The binder covers a largely helical surface on a TIGR02265 family protein from Archangium. A hydrophobic stretch of this target runs beside several arginines and continues into a more polar patch bordered by strands and a loop. The binder, a 65-residue minibinder, lays two helices across it.

Target sequence: MPERLVYEHTVEGLFVRGLARRISPAVKQQLRQAGLDLDCKLLPAYSFDTWARCVSIAADALYPNELQSVAYQWLGARMVEGYRETFTGRLMFRVLQLLGPQRLVARTEQNFRSGNNYTEVRHTDLAANVVELCVNEPGPTRYVVQGAMLETLRAARPGDMGVRVDLIDFTAESVTFRVSWTEGA

Starting binder sequence: SEERRELRILLRILLRIFERRIERIENNDDDDDDDDDDDDDDYVSPSYRYMYNWLEDILEDFQRQ

Co-folded model of the target and the binder:
Amino acid sequence: MPERLVYEHTVEGLFVRGLARRISPAVKQQLRQAGLDLDCKLLPAYSFDTWARCVSIAADALYPNELQSVAYQWLGARMVEGYRETFTGRLMFRVLQLLGPQRLVARTEQNFRSGNNYTEVRHTDLAANVVELCVNEPGPTRYVVQGAMLETLRAARPGDMGVRVDLIDFTAESVTFRVSWTEGA
Amino acid sequence: SEERRELRILLRILLRIFERRIERIENNDDDDDDDDDDDDDDYVSPSYRYMYNWLEDILEDFQRQ
């Protein structure tokens, strides 16, 4: 199995855009010690282990009183929010809105592979508005994926109060989500 | 319809944005790196190429009858 890499696009999305103005100098130093130097040009890719350590540092710093699962989900949401604030992100999310949720969810693997070299997704249509996604995300970053997927779907379906990304089960190597939205939309 | 036209326009704009980004990187006006182990030349812009391919795939699906 080739080494799992997380690309600059993802790292920038979270640590430069999503957490802009929320990273103190002390946290920046912790990130540097873990392999992410925010005062320099980002590397093209980072090892998954570096990414996972940096996520843990950010979660502990920003959400010290939350469960890891909750903190990581909020980081995933912040990452998507950060991307949506760019010109390209605004155009991209209008495209996602026009595609509709079935086509958006069906392309989940491709969406994540723009930011890493390893994500694989199997999907199973349970109903017109309910899909199960089995994602090969190891360890606690599964909750970052959960939060990012939820925020993406919410942003692509503004006003849909029925959007959900439910974690059904996981193993050491994979996680299963059930994604659903309001039927007939 | 207007939504189909809007989608087509947005996809073409995004494709142009990513195409220019990829071209700028591949043409690399950053000078003076001379030589030196530029193994990341093969690695340049994997995110941008994936996004471009993703958008192109959507556009092709949209243009199908």
């Amino acid at each position: 199995m080739p080494e799992r890499l997380v690309y600059e696009h993802t790292v920038e999305g979270l640590f430069v855009r999503g957490l802009a103005r929320r990273i103190s100098p002390a946290v920046k130093q912790q990130l540097r010690q873990a392999g992410l130097d925010l005062d320099c040009k980002l590397l093209p890719a980072y090892s998954f282990d570096t990414w996972a350590r940096c996520v843990s540092i950010a979660a502990d710093a920003l959400y010290p009183n939350e469960l890891q699962s909750v903190a990581y989900q909020w980081l995933g949401a912040r990452m998507v929010e950060g991307y949506r604030e760019t010109f390209t992100g605004r155009l991209m999310f209008r495209v996602l809105q026009l595609l509709g949720p079935q086509r958006l969810v069906a392309r989940t693997e491709q969406n994540f592979r723009s930011g890493n070299n390893y994500t694989e997704v199997r999907h199973t249509d349970l109903a017109a508005n309910v899909v199960e996604l089995c994602v090969n995300e190891p360890g606690p970053t599964r909750y970052v994926v959960q939060g990012a997927m939820l925020e993406t779907l919410r942003a692509a379906r503004p006003g849909d109060m029925g959007v959900r990304v439910d974690l059904i089960d996981f193993t050491a190597e994979s996680v299963t989500f059930r994604v659903s939205w309001t039927e007939g939309a | 319809s207007e939504e189909r036209r809007e989608l087509r326009i947005l996809l073409r704009i995004l494709l142009r944005i990513f195409e220019r980004r990829i071209e700028r990187i591949e043409n690399n006006d950053d000078d003076d790196d001379d030589d030196d182990d530029d193994d990341d030349d093969d690695y340049v812009s994997p995110s941008y190429r994936y996004m471009y391919n993703w958008l192109e795939d959507i556009l092709e699906d949209f243009q199908r009858q």

All structures and outcomes here are model predictions, and experiments might show something different. Each variant is built on the running best, initially the starting design, and compared with it.

## Variant 1: position 47

What does S47E do in the binder's second helix?

Result: The variant is predicted to bind more weakly. Ser47 rests against the target's His9 and hydrogen-bonds to the backbone of its Ser114. Glu47 gives up both and touches target Tyr7, which binder Pro46 no longer contacts. A long, charged side chain seems a poor substitute for a small hydroxyl here.

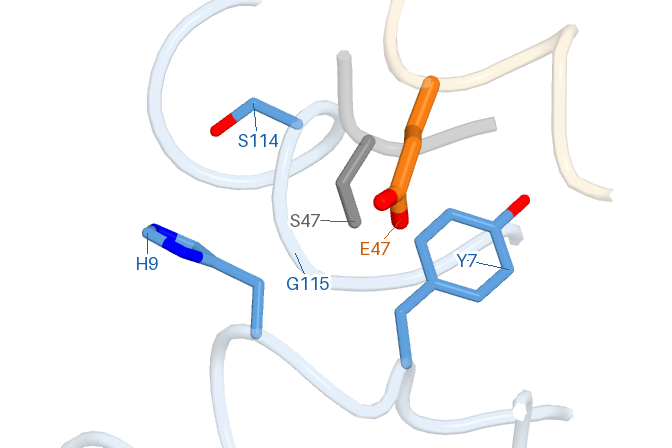
S47E near target Tyr7, His9 and Ser114, with the old side chain gray, the new one orange and target residues blue. Here and below, any dashes link polar atoms that lie close in one sampled model; only those that persist from model to model count as bonds in the text.

## Variant 2: positions 10 and 11

How does the first helix respond to L10S+L11K?

Result: Computed binding goes down sharply. Both leucines lie against the target's Val95, and Leu10 also meets its Arg94. The variant has no reliable placement, so its contacts cannot be read. Putting polar and charged groups on a hydrophobic face is a likely cause.

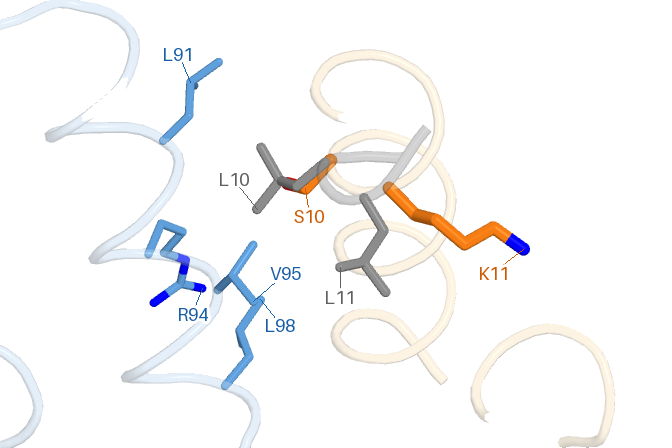
L10S+L11K laid onto the earlier pose, beside target Leu91, Arg94, Val95 and Leu98.

## Variant 3: positions 11, 43 and 46

What follows from L11Y+Y43F+P46V?

Result: This variant ranks far worse, and the model cannot place it with confidence. In the running best, Leu11 touches target Val95, Tyr43 lies on target Pro44 and Ala45, and Pro46 meets target Tyr7. The edits add bulk, remove a hydroxyl and replace a rigid proline, and their effects cannot be separated.

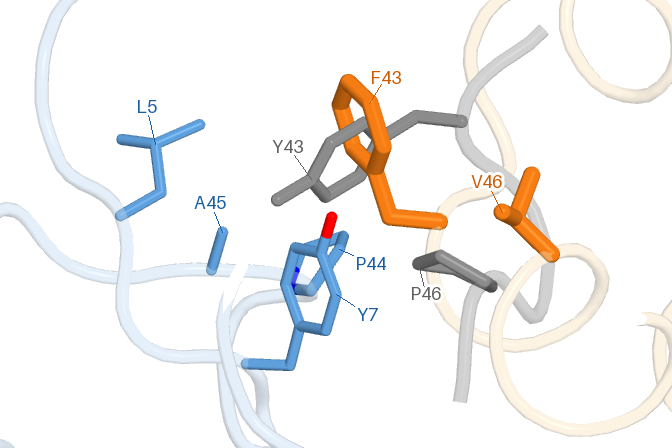
Y43F and P46V laid onto the earlier pose, with target Leu5, Tyr7, Pro44 and Ala45.

## Variant 4: positions 43 and 57

What is the effect of Y43L+D57W?

Result: Predicted affinity decreases. Leu43 fails to keep the tyrosine's hold on target Pro44 and Ala45, perhaps for lack of reach. Trp57 only grazes target Arg107, as Asp57 does, and binder Asp61 loses its salt bridge to that arginine. Either loss could contribute.

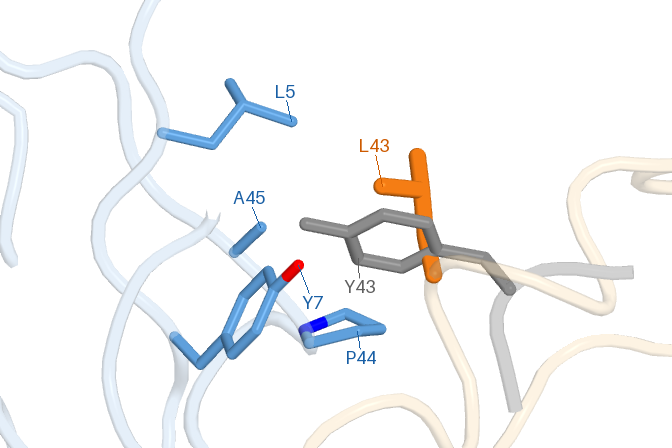
Y43L beside target Leu5, Tyr7, Pro44 and Ala45.

## Variant 5: positions 3, 10 and 47

How does E3Y+L10V+S47L fare?

Result: It is predicted to bind much more weakly, and no dependable pose emerges. The edits alter Glu3 on target Leu98, shorten Leu10 on target Arg94 and Val95, and remove the Ser47 hydroxyl beside target Ser114. Which matters most is unresolved.

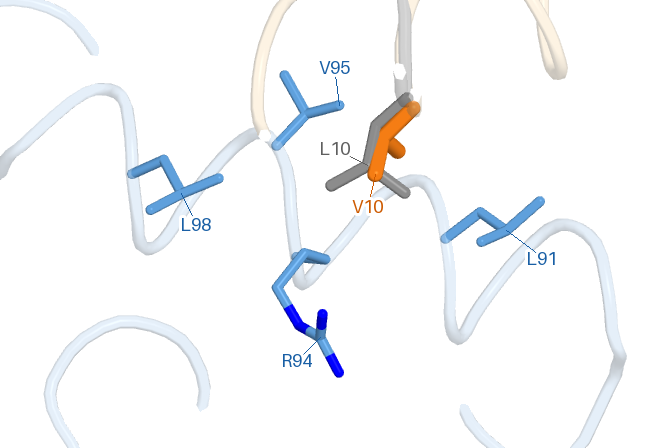
L10V with target Leu91, Arg94, Val95 and Leu98.

## Variant 6: positions 51 and 54

What happens with M51Q+W54F in the second helix?

Result: Computed binding goes up, and both edits enter the running best. Phe54 keeps the tryptophan's contacts with target Met92, Leu96, Arg107, Gln110 and Asn111, though not its hydrogen bond to Asn111. Gln51 only brushes target His9 and Ser114, where Met51 sits firmly, and grazes target Tyr83. The smaller ring may fit more easily, but the contacts do not explain the gain or assign it to either edit.

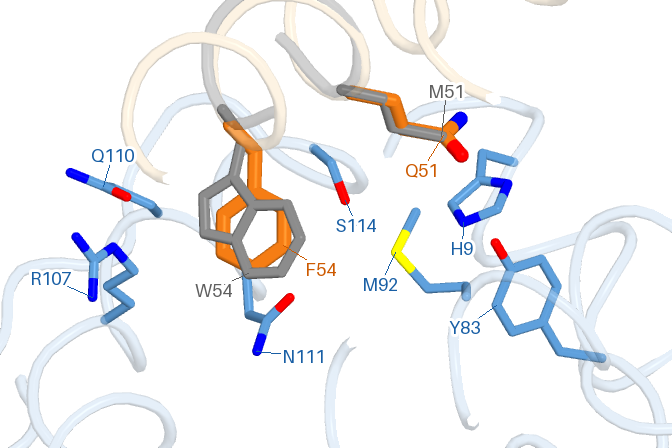
M51Q+W54F among target His9, Tyr83, Met92, Arg107, Gln110, Asn111 and Ser114.

## Variant 7: positions 11 and 61

Where does L11M+D61S leave the design?

Result: Predicted affinity decreases steeply. Met11 still touches target Val95, while Ser61 replaces the salt bridge to target Arg107 with a hydrogen bond. Binder Ser47 also loses its bond to target Ser114. Removing a negative charge beside an arginine is plausibly costly, although the methionine may share the blame.

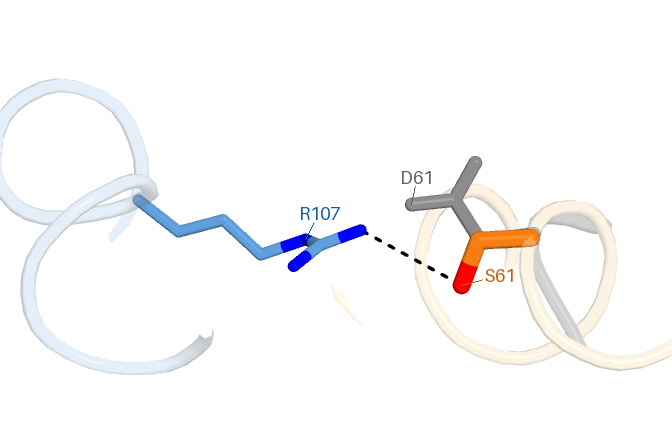
D61S next to target Arg107.

## Variant 8: position 61

What does D61E change on its own?

Result: The variant ranks better and becomes the running best. Asp61 forms a salt bridge with target Arg107, whereas Glu61 pairs with both Arg107 and Arg103. The extra methylene apparently brings the same negative charge within reach of both target arginines.

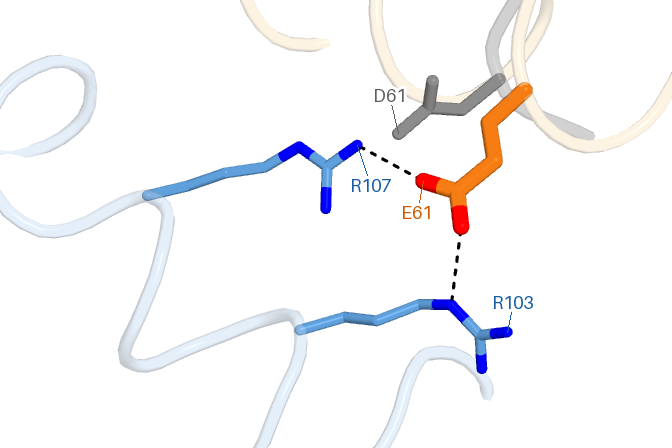
D61E with target Arg103 and Arg107.

## Variant 9: positions 6, 11 and 61

What comes of E6D+L11I+E61L?

Result: Computed binding goes down by a wide margin. The shorter Asp6 loses the salt bridge to target Arg94 and scarcely reaches target Leu98. Leu61 touches target Arg103 but cannot pair with its charge or that of Arg107. Ile11 keeps target Val95, so the lost charge pairs are the likelier explanation.

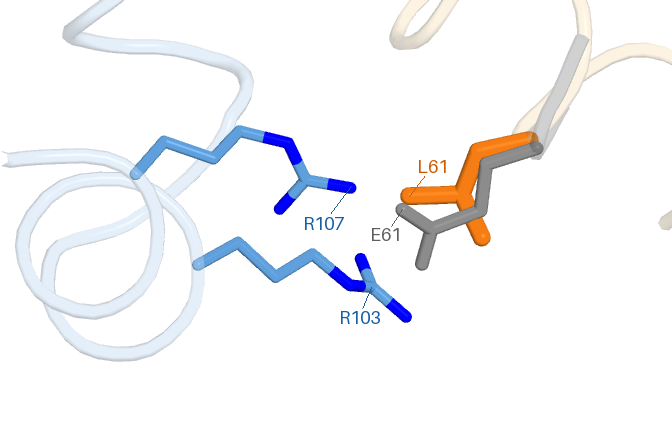
E61L beside target Arg103 and Arg107.

## Variant 10: positions 10 and 47

How does L10I+S47E compare?

Result: The pair is predicted to bind more weakly. Ile10 retains target Arg94 and Val95 and adds target Leu91. Glu47 trades the hydrogen bond to the target's Ser114 backbone for one to its His9 backbone, and touches its Tyr7. Given variant 1, the glutamate is the stronger suspect.

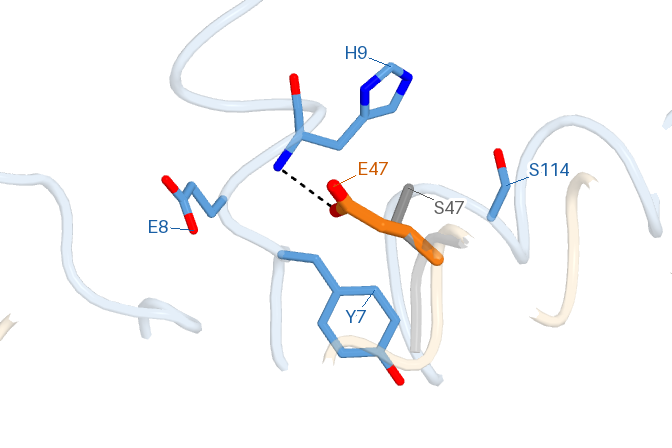
S47E near target Tyr7, Glu8, His9 and Ser114.

## Variant 11: positions 14 and 61

What does the model make of L14W+E61R?

Result: The variant ranks far worse and lacks a trustworthy pose. Tryptophan may crowd the spot where Leu14 meets target Leu91. Arg61 puts a positive charge where glutamate pairs with target Arg103 and Arg107, which would be expected to repel them.

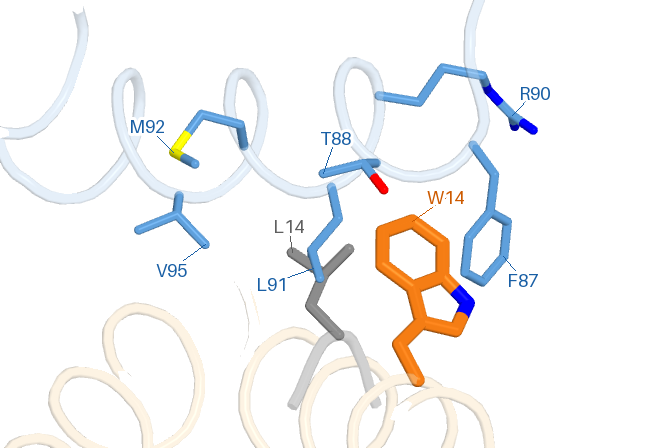
L14W among target Phe87, Thr88, Leu91, Met92 and Val95.

## Variant 12: position 47

How does S47E alone behave in the present running best?

Result: Predicted affinity decreases. Glu47 keeps contact with target His9, but loses the bond to the target's Ser114 backbone and comes close to its negatively charged Glu8. The lost bond recurs from variant 1, and charge repulsion may add to the cost here.

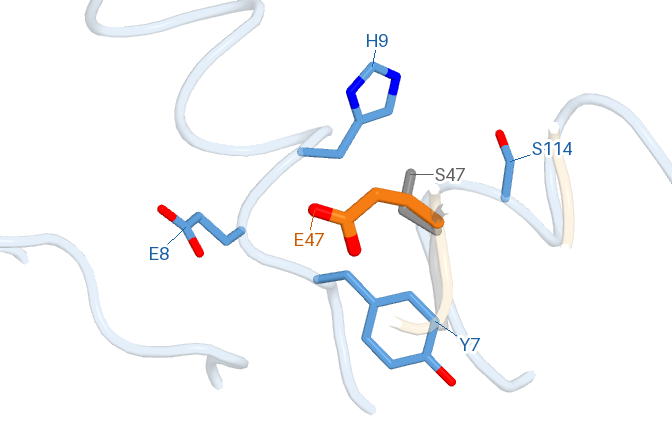
S47E with target Tyr7, Glu8, His9 and Ser114.

## Variant 13: positions 10, 46 and 50

What is the outcome of L10I+P46E+Y50A?

Result: This variant is predicted to bind more tightly, and all three edits carry forward. Ile10 again adds target Leu91 to its contacts. Glu46 lies against target Tyr7, as the proline does, and also hydrogen-bonds to it. Ala50 keeps target Ser114 but gives up Arg113.

Binder Tyr43 and Ser47 now touch target Tyr7 too, with Ser47 leaving target His9. Removing the bulky Tyr50 may let this end of the helix settle differently, but no edit can be credited alone.

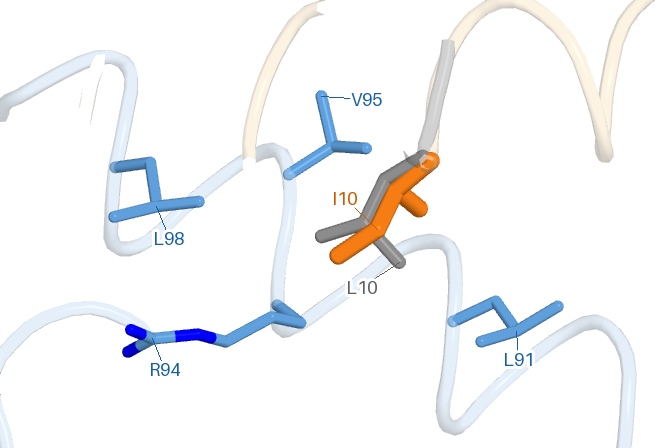
L10I beside target Leu91, Arg94, Val95 and Leu98.

## Variant 14: position 14

What does L14R do in the first helix?

Result: Computed binding goes down heavily. Leu14 sits on target Thr88 and Leu91. Arg14 hydrogen-bonds to Thr88 and touches target Phe87, but leaves Leu91. The whole binder shifts, and its Glu3 takes over the salt bridge to target Arg94 from Glu6. A long, charged residue appears ill suited to this mostly hydrophobic spot.

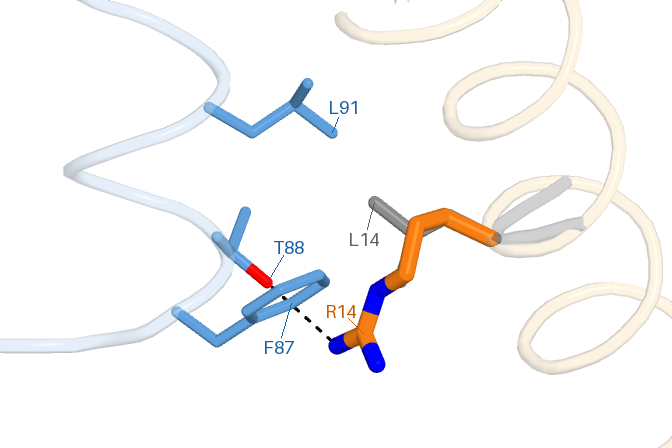
L14R with target Phe87, Thr88 and Leu91, the old binder laid onto the new pose.

## Variant 15: positions 3, 47 and 62

How does E3R+S47E+F62Y turn out?

Result: It ranks far worse. Arg3 stays on target Leu98 and adds a hydrogen bond to its backbone, and Tyr62 keeps the phenylalanine's contacts with target Leu99 and Arg103. Glu47 bonds to the backbone of target His9 instead of Ser114. Binder Ala50 loses target Ser114 and Phe54 loses target Asn111, hinting that the second helix sits less well.

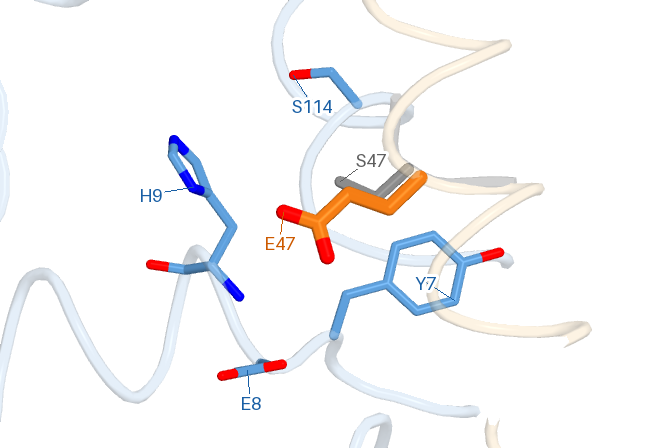
S47E beside target Tyr7, Glu8, His9 and Ser114.

## Variant 16: positions 47 and 62

What about S47E+F62Y, with Glu3 left in place?

Result: Predicted affinity decreases greatly, so the drop in variant 15 does not require Arg3. Glu47 abandons target Ser114 and bonds to the backbone of target Glu8, close to that residue's like charge. Tyr62 keeps target Leu99 but loses Arg103. The drop exceeds those seen with S47E alone, which could reflect the tyrosine or the changed running best.

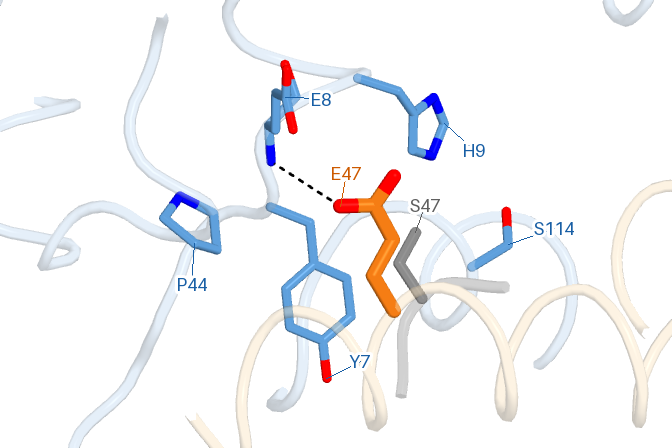
S47E among target Tyr7, Glu8, His9, Pro44 and Ser114.

## Variant 17: positions 7, 21 and 47

What does L7F+R21N+S47T bring?

Result: The variant is predicted to bind more weakly. Phe7 keeps target Val95 and Leu98 and adds Leu99, while the shorter Asn21 loses the arginine's hydrogen bond to target Thr88. Thr47 preserves the bond to target Ser114 but moves from target Tyr7 to His9. Binder Gln51 loses target Ser114, and Phe62 loses target Arg103. The losses may outweigh the added packing, but the cause is not isolated.

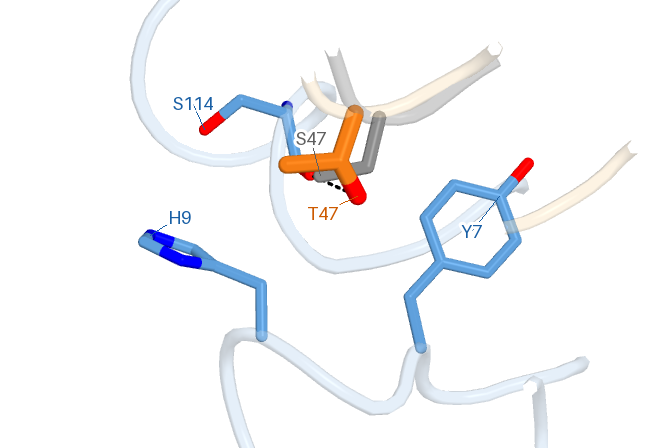
S47T with target Tyr7, His9 and Ser114.

## The overall best design

Variant 13 is the overall best. It carries L10I+P46E+Y50A+M51Q+W54F+D61E, ranks far better than the starting design, and has a confidently predicted interface.

Its sequence: SEERRELRIILRILLRIFERRIERIENNDDDDDDDDDDDDDDYVSESYRAQYNFLEDILEEFQRQ

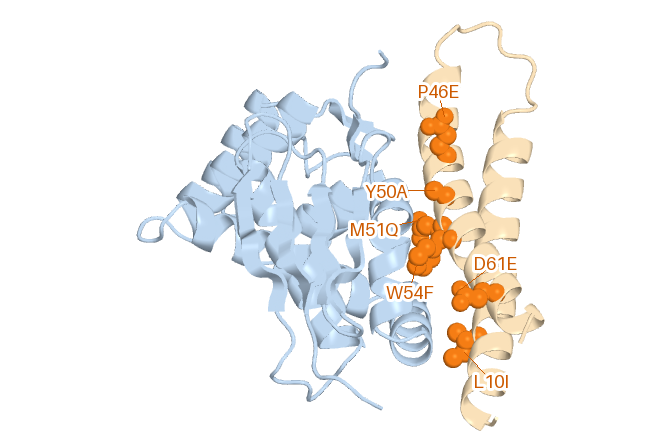
The final complex, with the target pale blue, the binder pale orange and side chains that differ from the start as orange spheres.

## What this target wants from a binder

On the binder's first helix, the predictions favor medium-sized hydrophobic side chains at positions 7, 10, 11 and 14, covering target Leu91, Val95 and Leu98. Binder Glu6 pairs with target Arg94, and Arg21 reaches target Thr88. On the second helix, Phe54 sits among target Met92, Leu96 and Asn111, with hydrophobic support from binder Leu55, Ile58 and Phe62.

The predictions also favor a long acidic side chain at binder position 61, facing target Arg103 and Arg107. This is the only improvement traced to a single edit. At the other end of that helix, they favor keeping the aromatic Tyr43 on target Pro44 and Ala45, and the small Ser47 bonded to the target's Ser114 backbone. Binder Glu46, Ala50 and Gln51, like Ile10 and Phe54, have support only in combination with other edits.

The clearest things to avoid are glutamate at binder position 47 and arginine at 14, each of which lowers predicted affinity by itself. Combined edits also argue, less firmly, against polar replacements at 10 and 11, bulky aromatics at 11 and 14, and removing or reversing the charge at 61.